User: The target is a bacterial universal stress protein: MRVMLAIDGSECSKNALDHVAKRPWRKEDCFLIAHVVEPMPVDIGIAYVPNAYSQTDGAVAEAANALVAAALKELREALPEATLESRVAFGMVKAELVGIAKEWHADLMVMGSHGRKGFNRLLLGSVAEEVMKAAPCSVEIVKQH
The starting design is an 80-residue minibinder: GEEEEEEEEEEEQLELLRRAIELFDEYDDDEDVILHIRPYEEGGKKVFEFAIIDSEDFYKPPEPEEILEYFEKKKREREQ

The two are predicted to dock like this:
Amino acid sequence: MRVMLAIDGSECSKNALDHVAKRPWRKEDCFLIAHVVEPMPVDIGIAYVPNAYSQTDGAVAEAANALVAAALKELREALPEATLESRVAFGMVKAELVGIAKEWHADLMVMGSHGRKGFNRLLLGSVAEEVMKAAPCSVEIVKQH
Amino acid sequence: GEEEEEEEEEEEQLELLRRAIELFDEYDDDEDVILHIRPYEEGGKKVFEFAIIDSEDFYKPPEPEEILEYFEKKKREREQ
């Protein structure tokens, strides 16, 4: 089974990681830890031209990489024989997560029920809708605790 | 036509999904529950199976109606 775990640094995504780490898996199961960095809110008035130049901001990339590395370390300690991969993407969360799941051929996507203040409910509906329309991939949503 | 009927069936599946998410969200944060959403084809149409996984109650996906009944049952138990 190819299992993609979507994280955003929230307690909900850490609880989802912990839940995956406790679950029994086979040696042939593969895992991808994915984090999507979203663009800044529109009303801050910052123009990014060219975006490739703006996307190489070292602090943002370092924070994203550290987040994924910490999650990788935890999962590797719990599942020492599993194949683990990681990925940082930049863009809109639902579009990037669905795109990664298709490209990586995920059988299962796991995510937390809440992100950074309740807006995850709208995101969950959007991800589920995209799965129904585009991705032949199961989604598991883990309640916090 | 057929396209309109397919859109109505898809909207019904989306509404069931939204309701299942709402009920799932009403679980206490200290409960270890997972909402599992599985897309599949039935009769050439795309449908969704929804499952609630609780460490003590279920390890396999129930039918969509069973998911909603399970959430309603747990909600009543919490209120009592």
Where do they meet?

Model: All structures and outcomes here are computational predictions, with nothing measured in an experiment. The site centers on the target's last strand, Ser138 to Gln144, along with the terminal His145, the helix carrying Glu129 and Met132, and His19 on another helix. The binder's first strand pairs with that target strand through backbone hydrogen bonds, while its helix lies alongside. Each trial makes substitutions in the binder and is compared with the parent sequence, meaning the best design so far.

User: What does Leu35Ser + Ile37Val do in the binder's first strand?

Model: It is predicted to be very harmful. In the parent sequence, Leu35 and Ile37 pair with the backbone of target Ile141 and Val139, and leucine also leans against Ile141. The variant has no reliable placement on the target. Small, polar serine may leave a hydrophobic patch uncovered, though this trial cannot separate the substitutions.

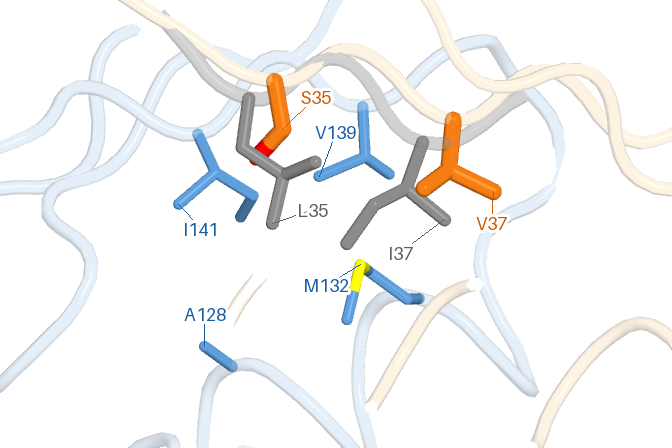
Leu35Ser + Ile37Val near target Met132, Val139 and Ile141, with old side chains gray, new ones orange and target residues blue. Only one of the repeated predictions is pictured each time, with dashes for its possible hydrogen bonds; some don't hold up in repeat predictions, and the text doesn't count them.

User: And Phe24Leu + Leu35Met?

Model: This pair is predicted to be harmful. Phe24, on the binder's helix, rests against target Ile141 and Lys143, and Leu35 also meets Ile141. Both replacements are hydrophobic, yet the modelled complex becomes uncertain, suggesting that shape matters at one or both positions.

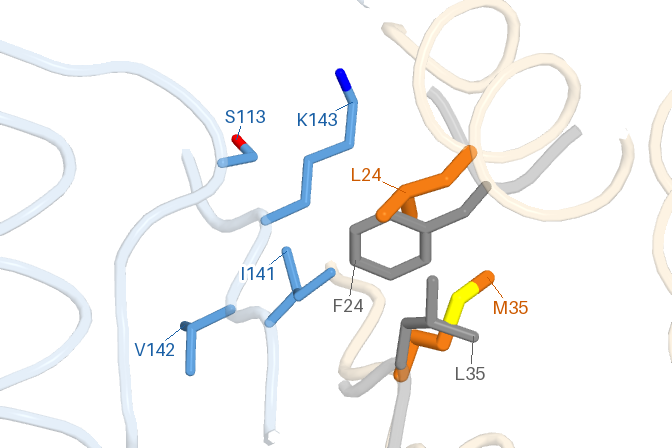
Phe24Leu + Leu35Met beside target Ile141 and Lys143.

User: How about Val33Leu + Ile37Val + Ile53Gln?

Model: Together they are predicted to be helpful, and this becomes the parent sequence. Val37 keeps the pairing with target Val139 and gains contact with Met132, a suitably nonpolar partner. Leu33 keeps the backbone bond to target Lys143 but loses valine's packing there. Position 53, in the second strand, has no lasting target contact either way.

Elsewhere, binder Arg18 and Ile21 settle against the target helix, while the Asp25 salt bridge and the packing by Leu35 and Phe48 disappear. No single substitution can take the credit, but the presence of Ile37Val points to serine as the first trial's problem.

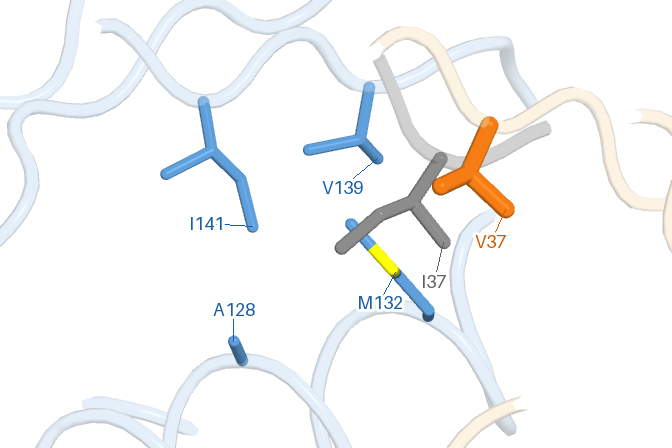
Ile37Val among target Ala128, Met132, Val139 and Ile141.

User: What happens with Glu26Ile + Leu33Gln?

Model: The combination is predicted to be severely harmful. Glu26, on the binder's helix, only grazes target Lys143, whereas Leu33 pairs with its backbone. No dependable binding arrangement emerges afterward. Glutamine could make the same backbone bond, so the contacts leave the cause open.

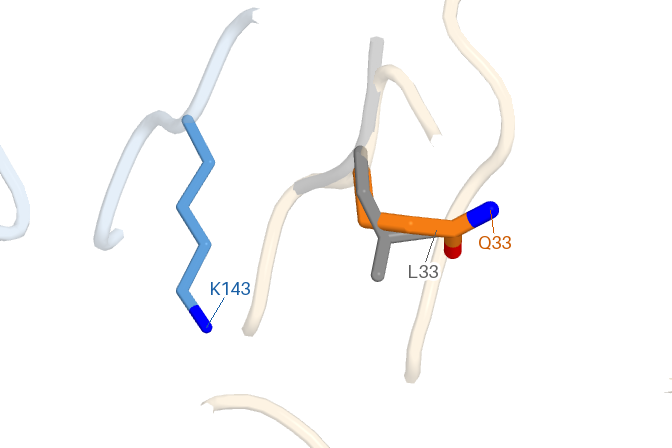
Leu33Gln next to target Lys143.

User: And Asp25Trp + Tyr27Arg, where the binder's helix runs into a loop?

Model: That is predicted to be harmful. Tryptophan trades aspartate's contact with target Leu124 for Ser113, Gly125 and Ile141, and both positions keep their backbone bonds to Lys143. However, binder Ile21, Asp32 and Ile34 lose contact with target Ala128, Gln144 and Val142, respectively. The bulky ring may nudge the binder out of place.

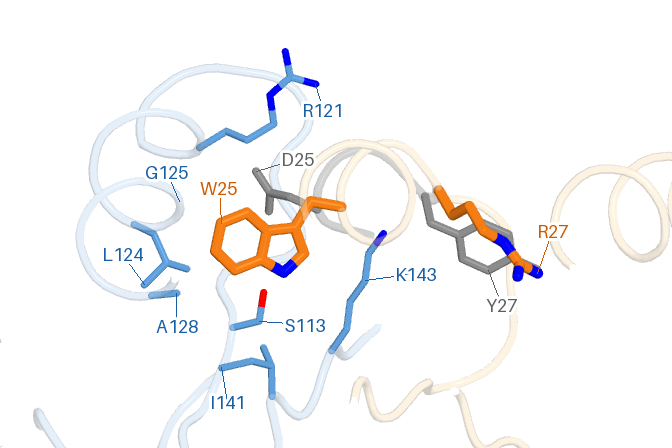
Asp25Trp + Tyr27Arg with target Ser113, Leu124, Gly125, Ile141 and Lys143.

User: What about Leu14Phe + Asp32Glu?

Model: These are predicted to be harmless, with no clear gain, so the parent sequence stays. On the binder's helix, phenylalanine meets target Lys133 as leucine does. At the start of the strand, the longer glutamate gives up aspartate's contact with target Gln144 and hydrogen bond to His145, reaching His19 and Val142 instead. The exchange may simply balance out.

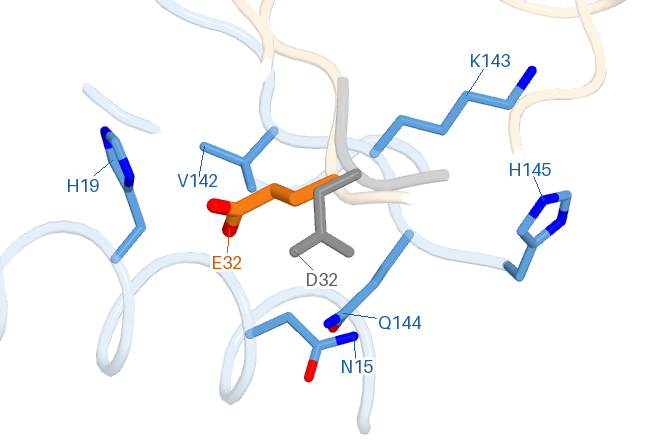
Asp32Glu near target His19, Val142, Gln144 and His145.

User: How does Phe24Leu + Ile34Glu fare?

Model: It is predicted to be strongly harmful, leaving no trustworthy model of the complex. In the parent sequence, Ile34 lies against target His19, Glu140 and Val142. A glutamate there would bring negative charge close to Glu140, which could repel it. Phe24Leu again removes the ring from target Ile141, so either may contribute.

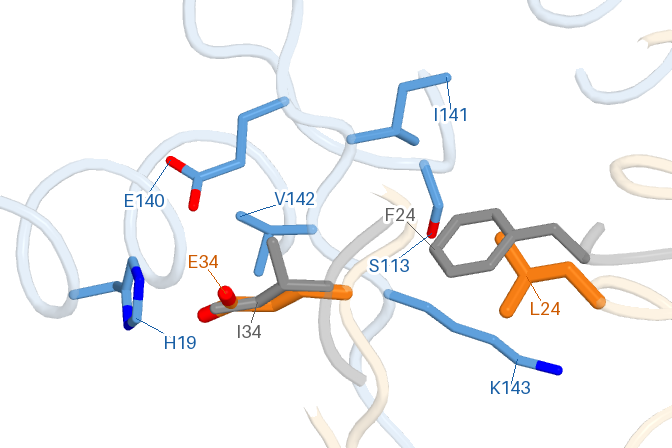
Phe24Leu + Ile34Glu with target His19, Glu140, Ile141, Val142 and Lys143.

User: And Ile34Val + Leu35Arg?

Model: Here the change is predicted to be very harmful. The binder has no convincing position, so neither the packing at 34 nor the pairing at 35 can be confirmed. Valine merely trims isoleucine, whereas arginine puts a long, charged side chain near hydrophobic target Ile141, making it the likelier cause.

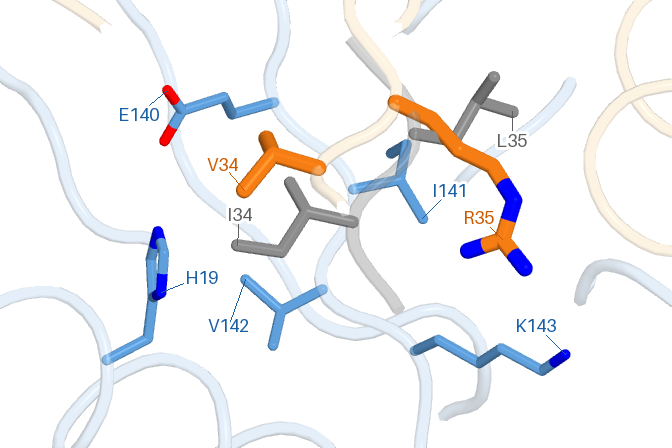
Ile34Val + Leu35Arg near target His19, Glu140, Ile141 and Val142.

User: What does Arg18Asn + Ile34Gln do?

Model: It is predicted to be harmful. On the binder's helix, Asn18 replaces arginine's packing against target Glu129 with a hydrogen bond, while neighboring Ile21 loses touch with Ala128 and Glu129. Gln34 retains isoleucine's partners. The cost could come from removing positive charge beside Glu129, or from placing a polar amide against target Val142.

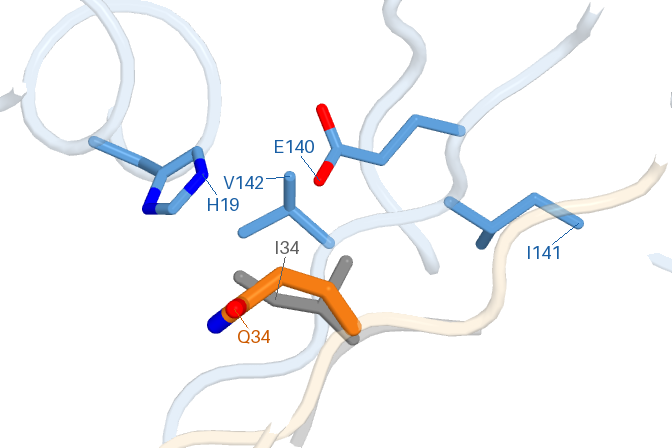
Ile34Gln against target His19, Glu140 and Val142.

User: Farther along the strand, what about Arg38Lys + Pro39Phe?

Model: The pair is predicted to be harmless but no improvement. Either basic residue at 38 only brushes target Ser138. Phe39 exchanges proline's contact with target Cys137 for Met132 and a backbone hydrogen bond to Ser138. This end of the strand appears to accept quite different shapes.

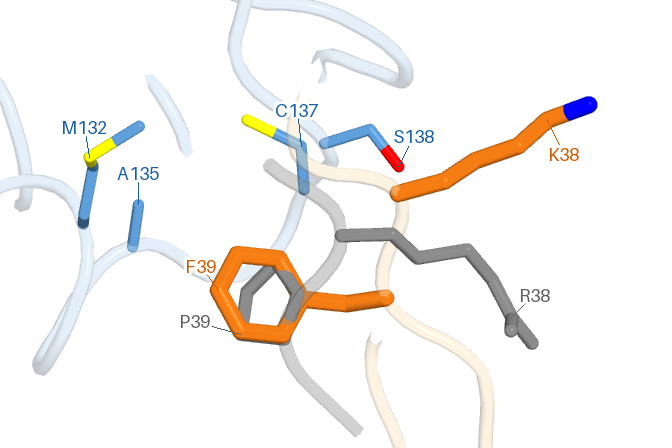
Arg38Lys + Pro39Phe near target Met132, Cys137 and Ser138.

User: And Phe24Ala + Asp29Ser?

Model: This is predicted to be harmful. Alanine loses the ring's contact with target Ile141 and scarcely reaches Lys143. In the loop, Ser29 lacks aspartate's backbone hydrogen bond to target His145. Every variant replacing Phe24 so far fares worse, which suggests the ring matters, although each carries another substitution.

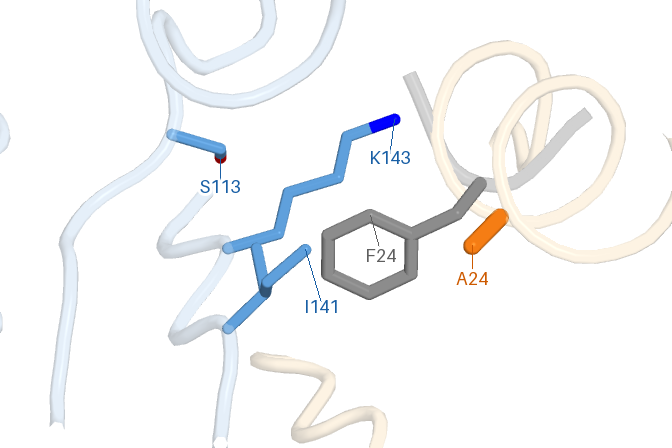
Phe24Ala beside target Ser113, Ile141 and Lys143.

User: How about Asp30Lys + Ile34Val?

Model: It is predicted to be harmless, with essentially no change. Loop position 30 hardly meets target His145 with either charge, and Val34 keeps the contacts with target His19, Glu140 and Val142. Since valine is tolerated here, arginine probably explains the outcome of Ile34Val + Leu35Arg.

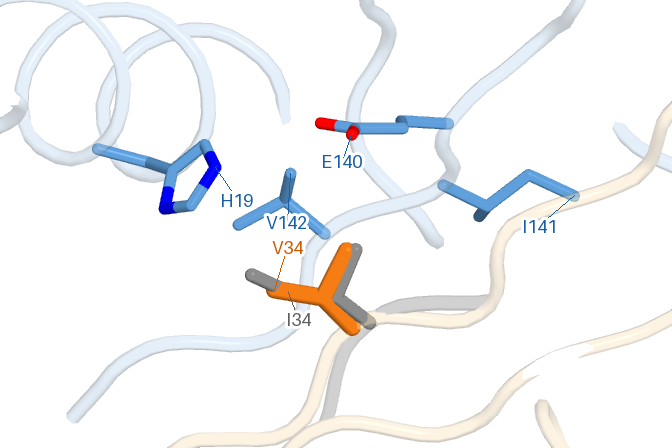
Ile34Val facing target His19, Glu140 and Val142.

User: And Leu14Ile + Arg38Gln?

Model: These too are predicted to be harmless, about level with the parent sequence. Ile14 preserves the contact with target Lys133, whose long hydrocarbon stem seems to suit various hydrophobic partners. Gln38 stays at the fringe of target Ser138, where arginine's charge appears unnecessary.

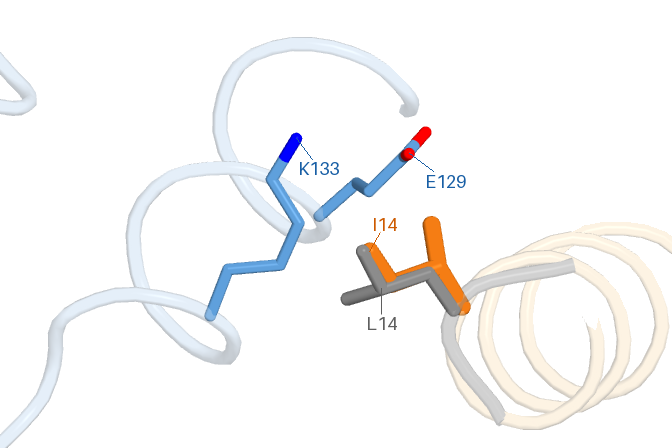
Leu14Ile near target Glu129 and Lys133.

User: What happens with Asp29Pro + Asp32Ile?

Model: The pair is predicted to be helpful and carries forward as the parent sequence. Pro29 keeps the backbone bond to target His145 and adds contact with Lys143. Ile32 leaves target Gln144 and His145 for His19 and Val142, while binder Glu31 gains backbone pairing with His145.

Glu32 reaches the same partners without a gain, so a nonpolar side chain may suit that patch better. Proline may also stiffen the loop, and the two effects cannot be separated.

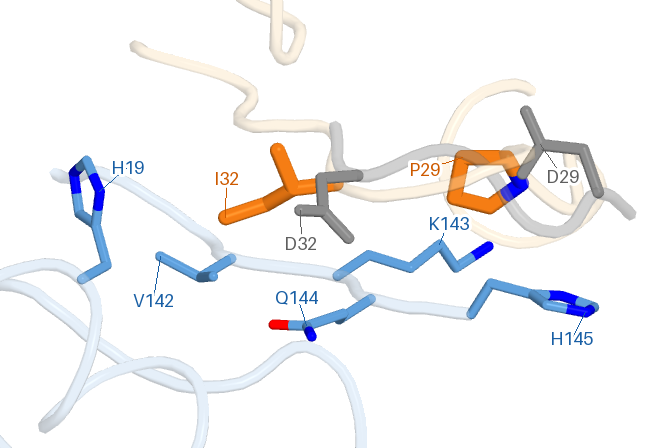
Asp29Pro + Asp32Ile with target His19, Val142, Lys143 and His145.

User: What about Ile21Leu + His36Arg?

Model: This is predicted to be helpful, and both substitutions join the parent sequence. Arg36 turns histidine's hydrogen bond with target Glu140 into a salt bridge and also contacts Ser138, though it approaches the like-charged Arg23. On the binder's helix, Leu21 keeps target Glu129 and Met132 but releases Ala128. Binder Leu35 regains target Ile141, and Phe48 reaches target Lys133. The salt bridge is a plausible contributor, but is never tested alone.

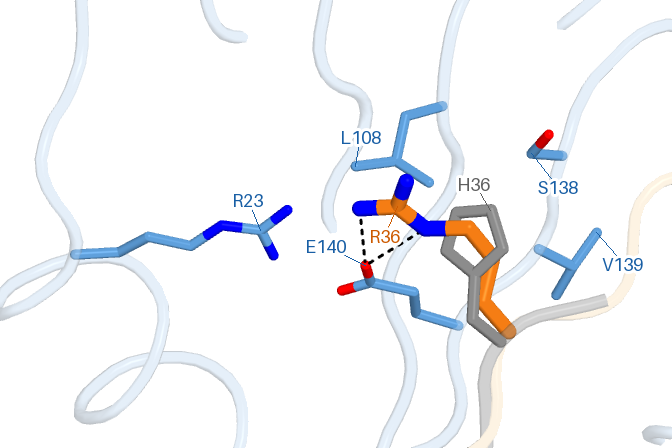
His36Arg near target Arg23, Ser138 and Glu140.

User: And Leu35Tyr + Arg36Val?

Model: That is predicted to be highly harmful. Tyr35 loses both backbone pairing and side-chain contact with target Ile141, only skimming Val139. Val36 cannot form the Glu140 salt bridge and makes just glancing contact with target Ser138 and Val139. The strand appears dislodged, perhaps by tyrosine's bulk, the lost charge or both.

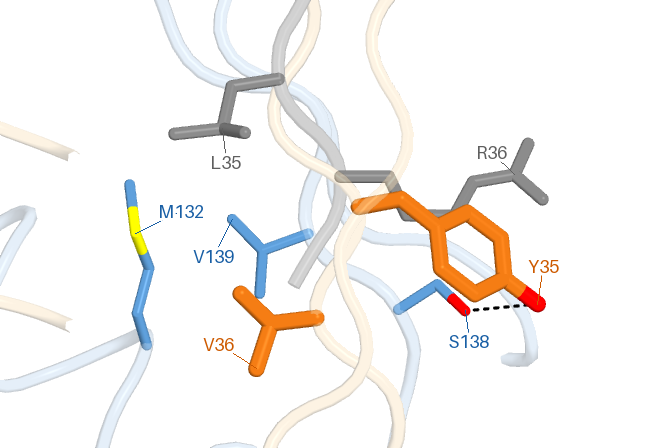
Leu35Tyr + Arg36Val near target Met132, Ser138 and Val139, with the old binder superimposed on the new pose.

User: What does Glu22Arg + Asp30Lys do?

Model: It is predicted to be harmless without offering an advantage, so the parent sequence stands. Helix position 22 has no persistent target contact before or after, and position 30 remains at the margin of target His145. Both charge reversals probably lie too far out to matter.

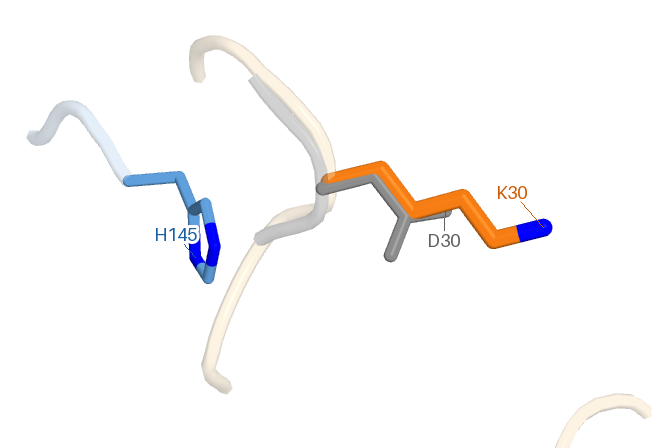
Asp30Lys beside target His145.

User: Which design is best overall?

Model: The one carrying Ile21Leu + Asp29Pro + Asp32Ile + Val33Leu + His36Arg + Ile37Val + Ile53Gln. It is predicted to be far better than the starting design, with a confidently modelled interface.

Its sequence is: GEEEEEEEEEEEQLELLRRALELFDEYDPDEILILRVRPYEEGGKKVFEFAIQDSEDFYKPPEPEEILEYFEKKKREREQ

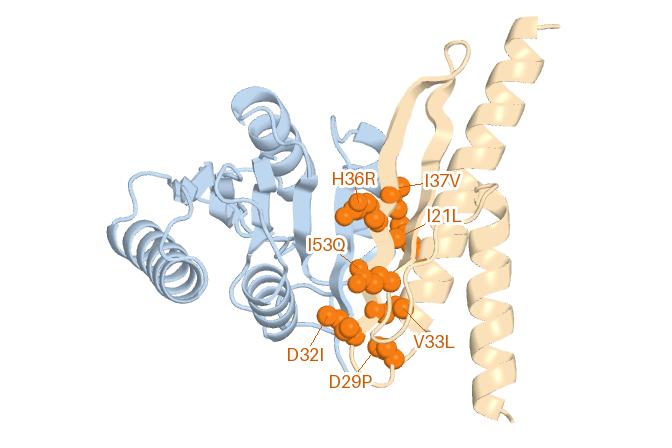
The whole final complex, with the target pale blue, the binder pale orange and side chains that differ from the start as orange spheres.

User: So what does this target want from a binder?

Model: The predictions favor a strand whose positions 33, 35 and 37 pair with the backbone of target Lys143, Ile141 and Val139. Hydrophobic side chains suit these positions: leucine at 33 and 35, and valine at 37 beside target Met132. On the strand's other face, they favor isoleucine at 32 and isoleucine or valine at 34 against target His19 and Val142, with arginine at 36 opposite Glu140.

From the binder's helix, they favor Phe24 over target Ile141 and Lys143, Leu21 against Met132, and Arg18 opposite Glu129. In the loop, Pro29 fits beside target Lys143 and His145. Binder positions 22, 30 and 38 appear tolerant, position 14 accepts several hydrophobic residues, and 39 accepts proline or phenylalanine.

Because the substitutions come in groups, the cautions are inferences. The predictions argue against shrinking Phe24, putting glutamine at 33 or glutamate or glutamine at 34, and combining Trp25 with Arg27. Most consistently, they disfavor replacing Leu35, since every variant with serine, methionine, arginine or tyrosine there fares worse.